# Designing a minibinder for a four helix bundle protein

The target is a four helix bundle protein from Paracoccaceae.

Target sequence: MLDLKSQLSQLKRPKLLVRAASLGQKDYRRKVHLNRVLGGNVPAKASAILIQLCDLENHQNSLRKTRDAAYSAARHVEILIALIAESQRFANHSG

Starting binder sequence: SRRRRRRAIRAGKRRGKKFLKKLKRKLKKAKSEEEKKHIINYDTATFSAALRDGLGLTDEELKKLLIELAKKLDNPVERRFLREFIRENFGPID

All structures and outcomes here are computed predictions rather than measurements, so real binding may differ.

## The binder's second and fourth helices

Problem: Relative to the starting design, would the binder changes A45L+T46Q be expected to raise or lower binding?

Solution: Lower it, most likely, and by a lot. On helix 2, the binder's A45 and T46 rest against the target's A20 and A74, respectively. With leucine and glutamine there, the binder cannot be placed reliably. The longer side chains may crowd these alanines, though neither change is tested alone.

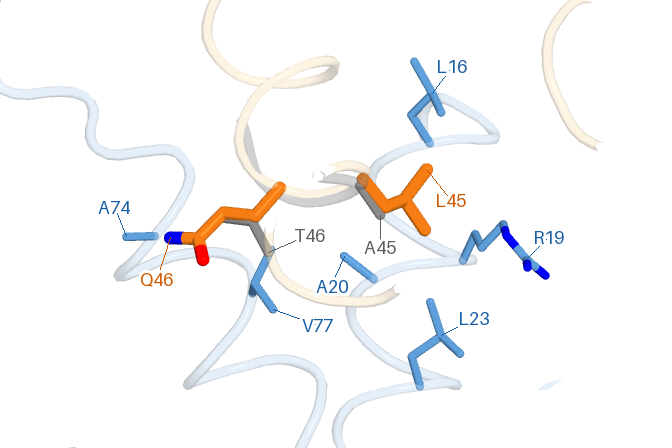
A45L+T46Q overlaid on the earlier pose, with old side chains gray, new ones orange and target residues, including A20 and A74, blue. Throughout, dashed lines are the polar contacts of just the one model drawn; only those that persist from model to model count as bonds in the text.

Problem: Determine whether E88D+F90Q is predicted to retain, exceed or fall short of the starting design's binding.

Solution: It roughly retains it and is not adopted. On helix 4, binder E88 forms a salt bridge with target R19, and binder F90 touches target L16. Neither replacement keeps a steady contact, which suggests these interactions contribute little.

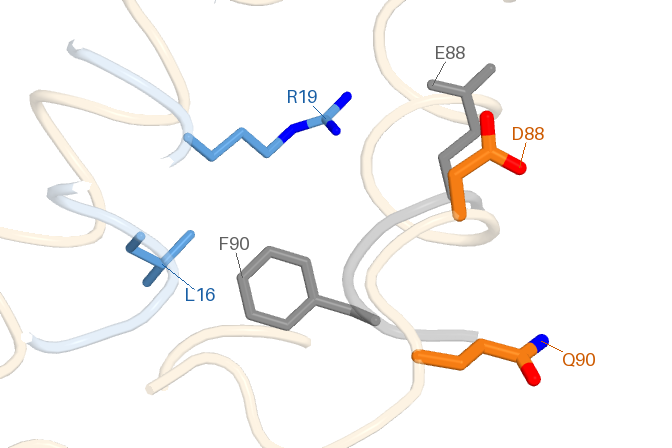
E88D+F90Q beside target L16 and R19.

Problem: Is D43E a predicted upgrade over the starting design for binding?

Solution: Yes, it's an upgrade, and this candidate becomes the working design. Neither aspartate nor glutamate at this helix 2 position touches the target consistently. Elsewhere, binder D53 gains contact with target P14, but the contacts offer no clear explanation.

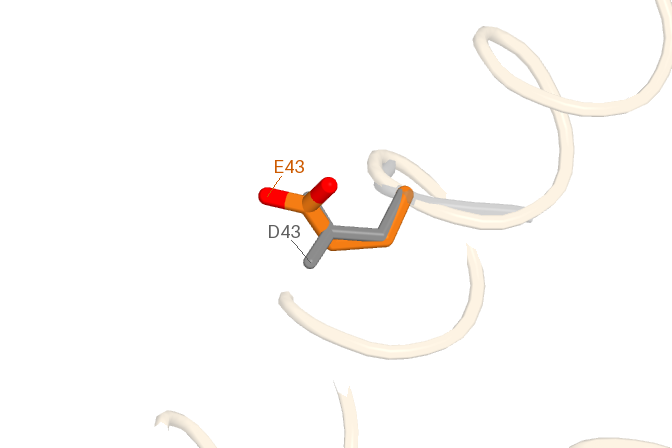
D43E, with no target residue near enough to draw.

## Around the target's L23 and D27

Problem: Relative to the working design, would H38E+A50K be expected to raise or lower binding?

Solution: Lower it sharply, most likely. Binder H38 lies against target K26 and D27, hydrogen bonding to the latter, while binder A50 grazes target A73. The candidate has no dependable bound arrangement. Glutamate could be repelled by the target's aspartate, and lysine could be too long for the alanine's space.

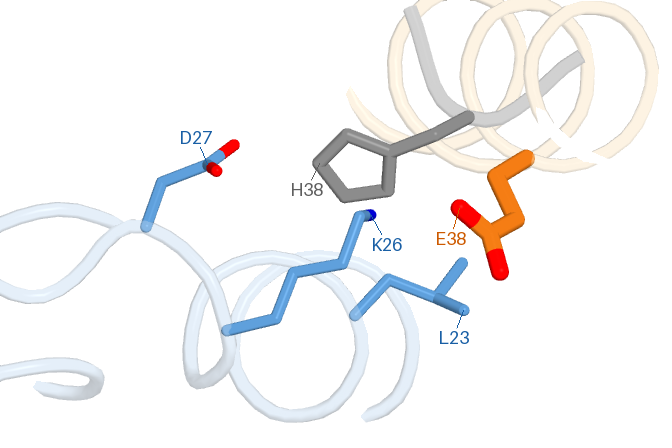
H38E near target L23, K26 and D27.

Problem: Is N41R expected to retain, exceed or fall short of the working design's binding?

Solution: It retains it, more or less, and is set aside. Like the asparagine, arginine leans on target L23, but it also brings a positive charge near target R19. Binder D53 loses target P14 as well. Neither difference appears to cost much.

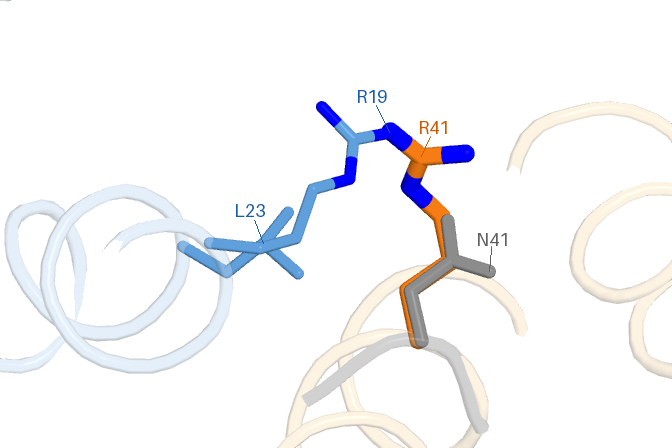
N41R beside target R19 and L23.

Problem: Is Y42D+F85L an upgrade over the working design for predicted binding?

Solution: No, it's a large downgrade. Binder Y42 covers a nonpolar patch formed by target A20, L23, G24, V77 and I81, whereas binder F85 on helix 4 only brushes target L16 and R19. The candidate finds no convincing placement. Putting a small, charged aspartate over that patch is the likelier cause, though the changes are not separated.

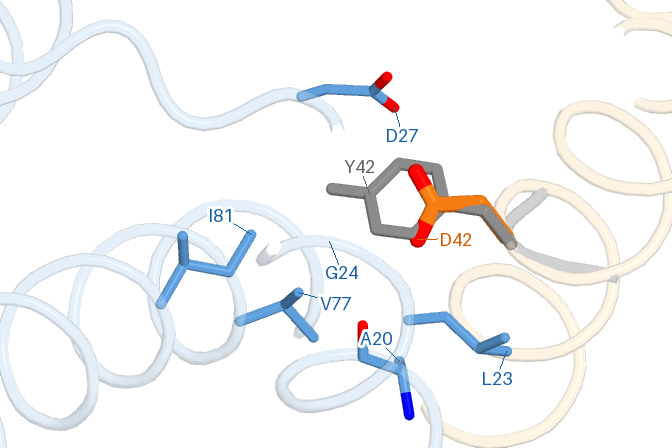
Y42D overlaid on the earlier pose, among target A20, L23, G24, V77 and I81.

## The middle of helix 2 and its flanks

Problem: Would Y42F+A45V be expected to raise or lower binding relative to the working design?

Solution: Lower it, most likely. Phenylalanine keeps the tyrosine's partners, and valine reaches beyond target A20 to L16 and R19. The contacts alone don't explain the decline, which might reflect the missing hydroxyl or the branched valine's poorer fit in a helix.

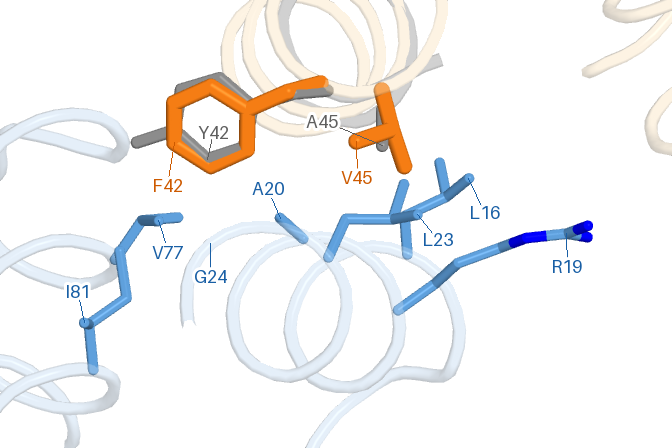
Y42F+A45V with target L16, R19, A20, L23 and V77.

Problem: Determine whether T46I+G54N retains, exceeds or falls short of the working design's predicted binding.

Solution: It exceeds it, and both changes carry forward. Isoleucine keeps the threonine's contact with target A74 and adds V77, matching nonpolar surfaces. Asparagine hydrogen bonds to the backbone of target Y71, where glycine had no steady partner. Either change could drive the gain. Nearby, binder H38 picks up target L23, binder D53 trades target P14 for Y71, and binder A49 loses target L16.

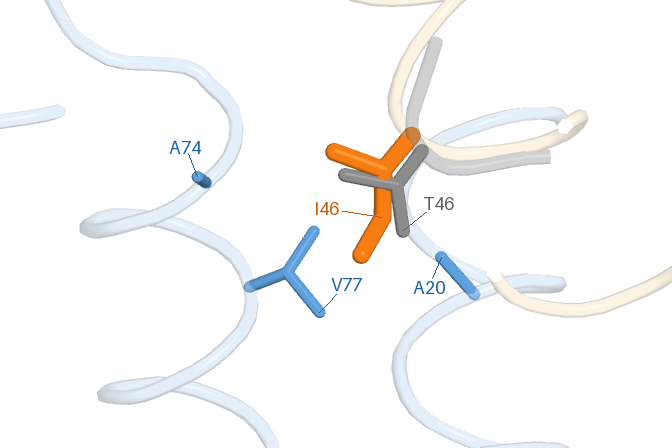
T46I facing target A20, A74 and V77.

Problem: Is A49W a predicted binding upgrade over the working design?

Solution: No, it's a steep downgrade. The alanine touches target L17, while tryptophan also reaches target P14, L16, R64 and A73 and hydrogen bonds to Y71. However, binder H38, Y42 and I46 lose target L23, A20 and A74, respectively. The bulky ring seems to gain its contacts by levering the rest of the helix out of place.

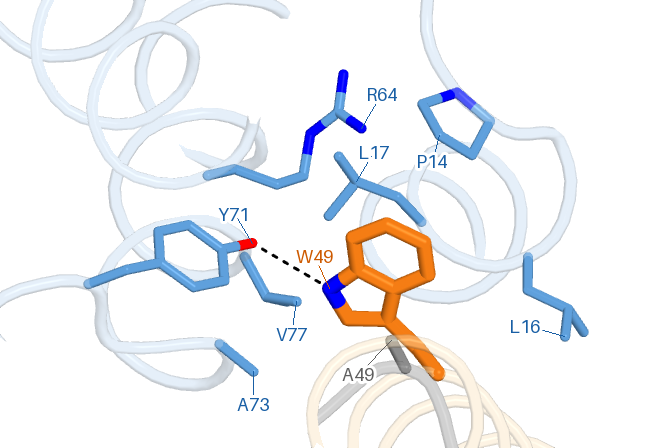
A49W among target P14, L16, L17, R64, Y71 and A73.

Problem: Compared with the working design, is H38D+I46K likely to raise or lower binding?

Solution: Lower it greatly, by prediction. Aspartate makes a salt bridge with target K26 but gives up the histidine's contact with target L23 and hydrogen bond to D27. Lysine keeps target V77, loses A74 and brings charge to a nonpolar spot. Small shifts elsewhere, including a hydrogen bond from binder N54 to the backbone of target A73, apparently cannot compensate.

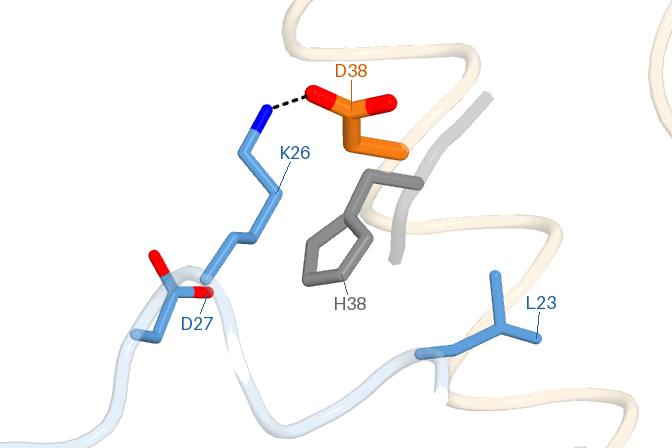
H38D beside target L23, K26 and D27.

Problem: Does Y42H+I46M retain, exceed or fall short of the working design's modelled binding?

Solution: It falls far short. Histidine hydrogen bonds to the backbone of target A20 and stays against L23 and G24, but no longer reaches I81. Methionine holds target V77 without A74, and binder H38 and D53 slip off target L23 and Y71. Thinner coverage of the nonpolar surface is a plausible cause.

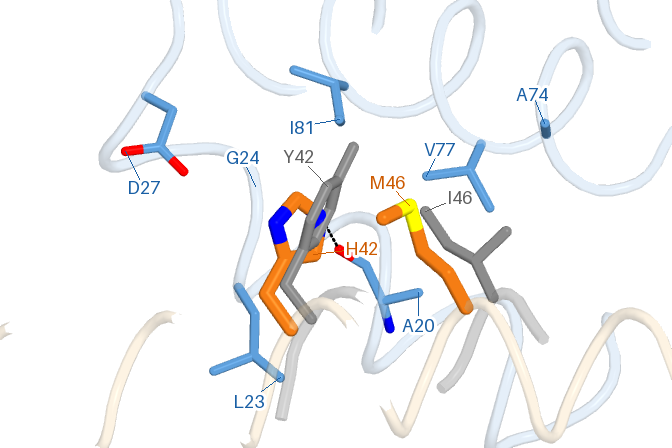
Y42H+I46M with target A20, L23, A74, V77 and I81.

Problem: Is A50V expected to be an upgrade over the working design for binding?

Solution: No, it's a severe downgrade. Binder A50 only skims target A73, yet with valine there the complex cannot be modelled confidently. Because this change comes alone, it suggests that even a lightly contacting position can require a very small side chain.

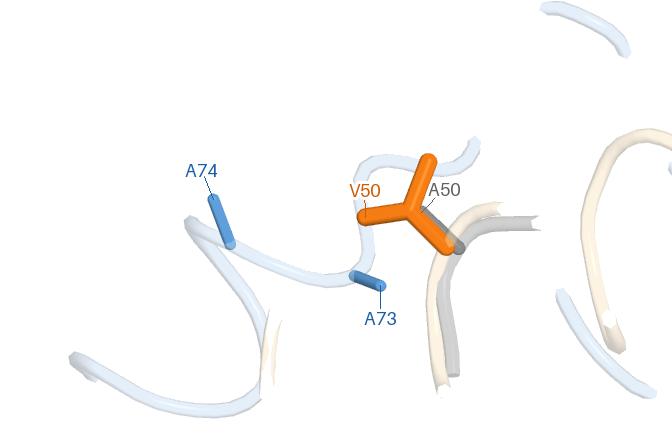
A50V next to target A73 and A74.

## Along helix 2, from the target's D27 to its R64 and Y71

Problem: Relative to the working design, would Y42R+N54D be expected to raise or lower binding?

Solution: Lower it substantially, most likely. Arginine abandons the tyrosine's nonpolar patch for a salt bridge with target D27, and aspartate loses the asparagine's hydrogen bond to the backbone of target Y71. Binder D53 also leaves that residue while gaining a salt bridge with target R64. The new charge pairs seem poor substitutes for what is lost.

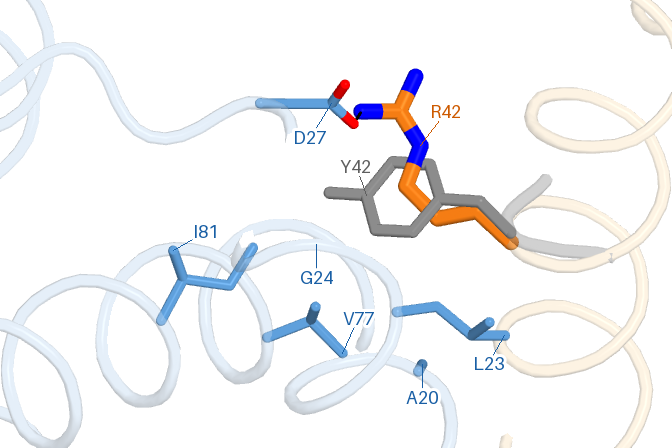
Y42R with target A20, L23, D27 and I81.

Problem: Determine whether Y42W+D53S is predicted to retain, exceed or fall short of the working design's binding.

Solution: It falls short by a wide margin. Tryptophan keeps the tyrosine's partners and adds a hydrogen bond to the backbone of target A20. Serine keeps the aspartate's contact with target Y71 but loses R64. That loss or an awkward fit of the larger ring could be responsible, and the contacts don't settle which.

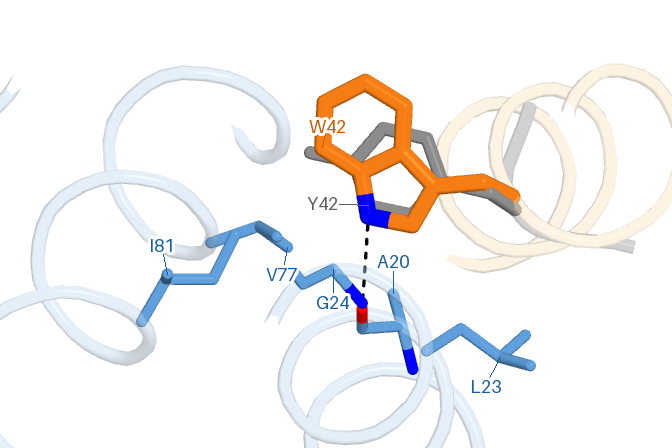
Y42W against target A20, L23, G24 and I81.

Problem: Is N41S+R52K an upgrade over the working design for predicted binding?

Solution: No, it's a sideways move, and the working design stays. Serine preserves the asparagine's contact with target L23, while lysine only brushes target L16, on which the arginine rested. Both binder positions appear fairly tolerant.

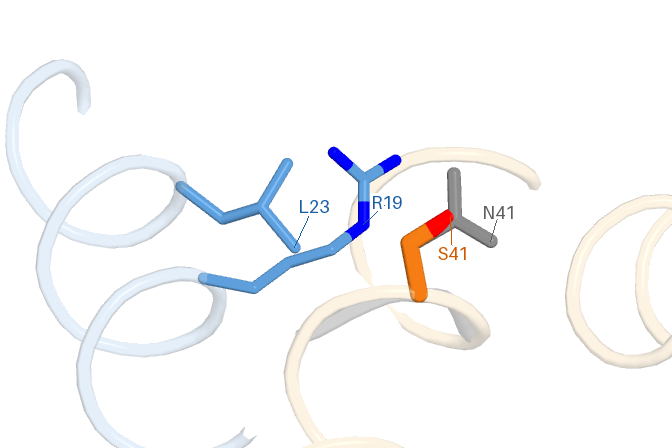
N41S near target R19 and L23.

Problem: Would H38S+I46L be expected to raise or lower binding compared with the working design?

Solution: Lower it, most likely by a lot. Serine hydrogen bonds to target K26 but loses the histidine's hold on target L23 and D27. Leucine meets target A74 and V77 as isoleucine does. Binder Y42 loses target I81, although binder A49 and F90 gain target L16. The missing histidine may matter most, but leucine's different shape could contribute.

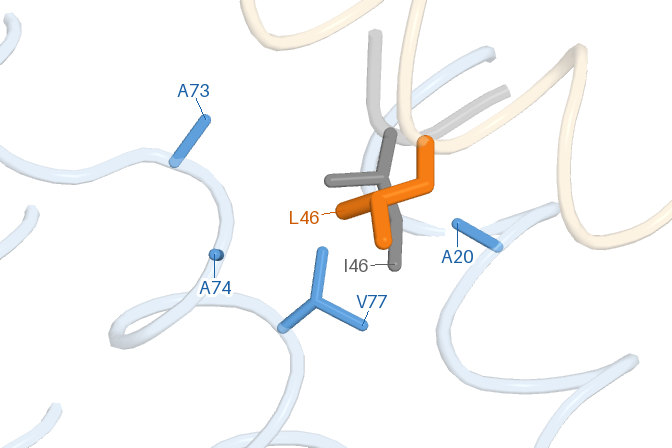
I46L facing target A20, A73, A74 and V77.

Problem: Is A50L+N89V predicted to retain, exceed or fall short of the working design's binding?

Solution: It falls far short. Binder A50 makes glancing contact with target A73, as binder N89 on helix 4 does with target L16 and R19. After the changes, no trustworthy placement emerges. Crowding at binder position 50 would fit the lysine and valine results there, though N89V may share the blame.

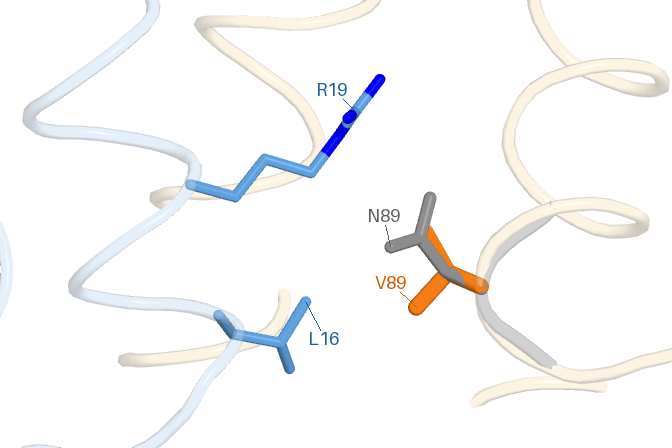
N89V overlaid on the earlier pose, near target L16 and R19.

Problem: Is A49Q+D53N a predicted upgrade over the working design for binding?

Solution: Yes, it's an upgrade, and both changes are kept. Glutamine extends the alanine's contact with target L17 to P14 and A73, perhaps fitting where tryptophan is too bulky and rigid. Asparagine stays against target R64 and Y71 and adds a hydrogen bond to the R64 backbone, which an amide can donate and a charged aspartate cannot. Target L16 also swaps binder S48 for N89. Neither change can be credited alone.

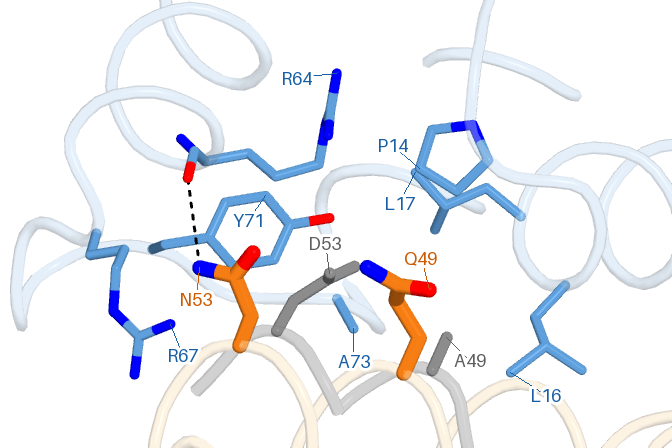
A49Q+D53N among target P14, L17, R64, Y71 and A73.

Problem: Relative to the working design, would H38N+Y42F be expected to raise or lower binding?

Solution: Lower it sharply, most likely. The binder settles into a different pose. Asparagine loses the histidine's partners, target L23 and D27, and only grazes L16, while phenylalanine leaves the tyrosine's patch for target L16, L17 and A73. This suggests that binder H38, Y42 or both help set the position of helix 2.

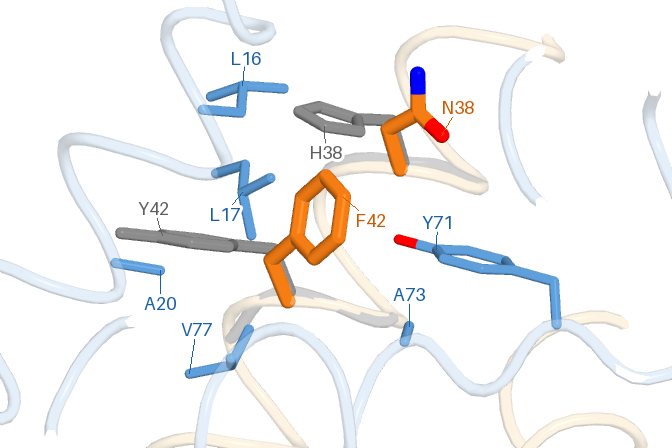
H38N+Y42F with the old binder overlaid on the new pose, near target L16, L17 and A73.

## What the target wants at the interface

The best design carries D43E+T46I+A49Q+D53N+G54N. It is predicted to bind far better than the starting design, with a confidently modelled interface.

Final binder sequence: SRRRRRRAIRAGKRRGKKFLKKLKRKLKKAKSEEEKKHIINYETAIFSQALRNNLGLTDEELKKLLIELAKKLDNPVERRFLREFIRENFGPID

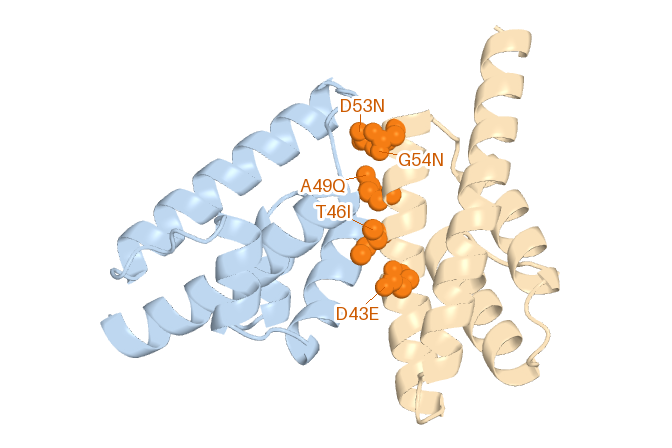
The final complex, with the target pale blue, the binder pale orange and side chains that differ from the start as orange spheres.

The predictions favor an interface carried by the binder's helix 2. At one end, histidine at position 38 hydrogen bonds to target D27, and tyrosine at 42 covers the nonpolar patch around target A20, L23 and I81. Every candidate replacing either fares worse, though always alongside another change. In the middle, the favored pattern is isoleucine at 46 against target A74 and V77, with small alanines at binder positions 45 and 50.

Farther along, the predictions favor neutral amides: glutamine at 49 reaching target P14, L17 and A73, and asparagines at 53 and 54 bonding to the backbone of target R64 and Y71. Glutamate is preferred to aspartate at binder position 43 for unclear reasons, while binder positions 41, 52, 88 and 90 tolerate the replacements tried.

The same predictions argue against enlarging binder A50, placing a bulky ring at 49, or putting charge at 42 or 46. On this target, extra contacts and salt bridges are not expected to help when they cost helix 2 its close fit to the nonpolar surface.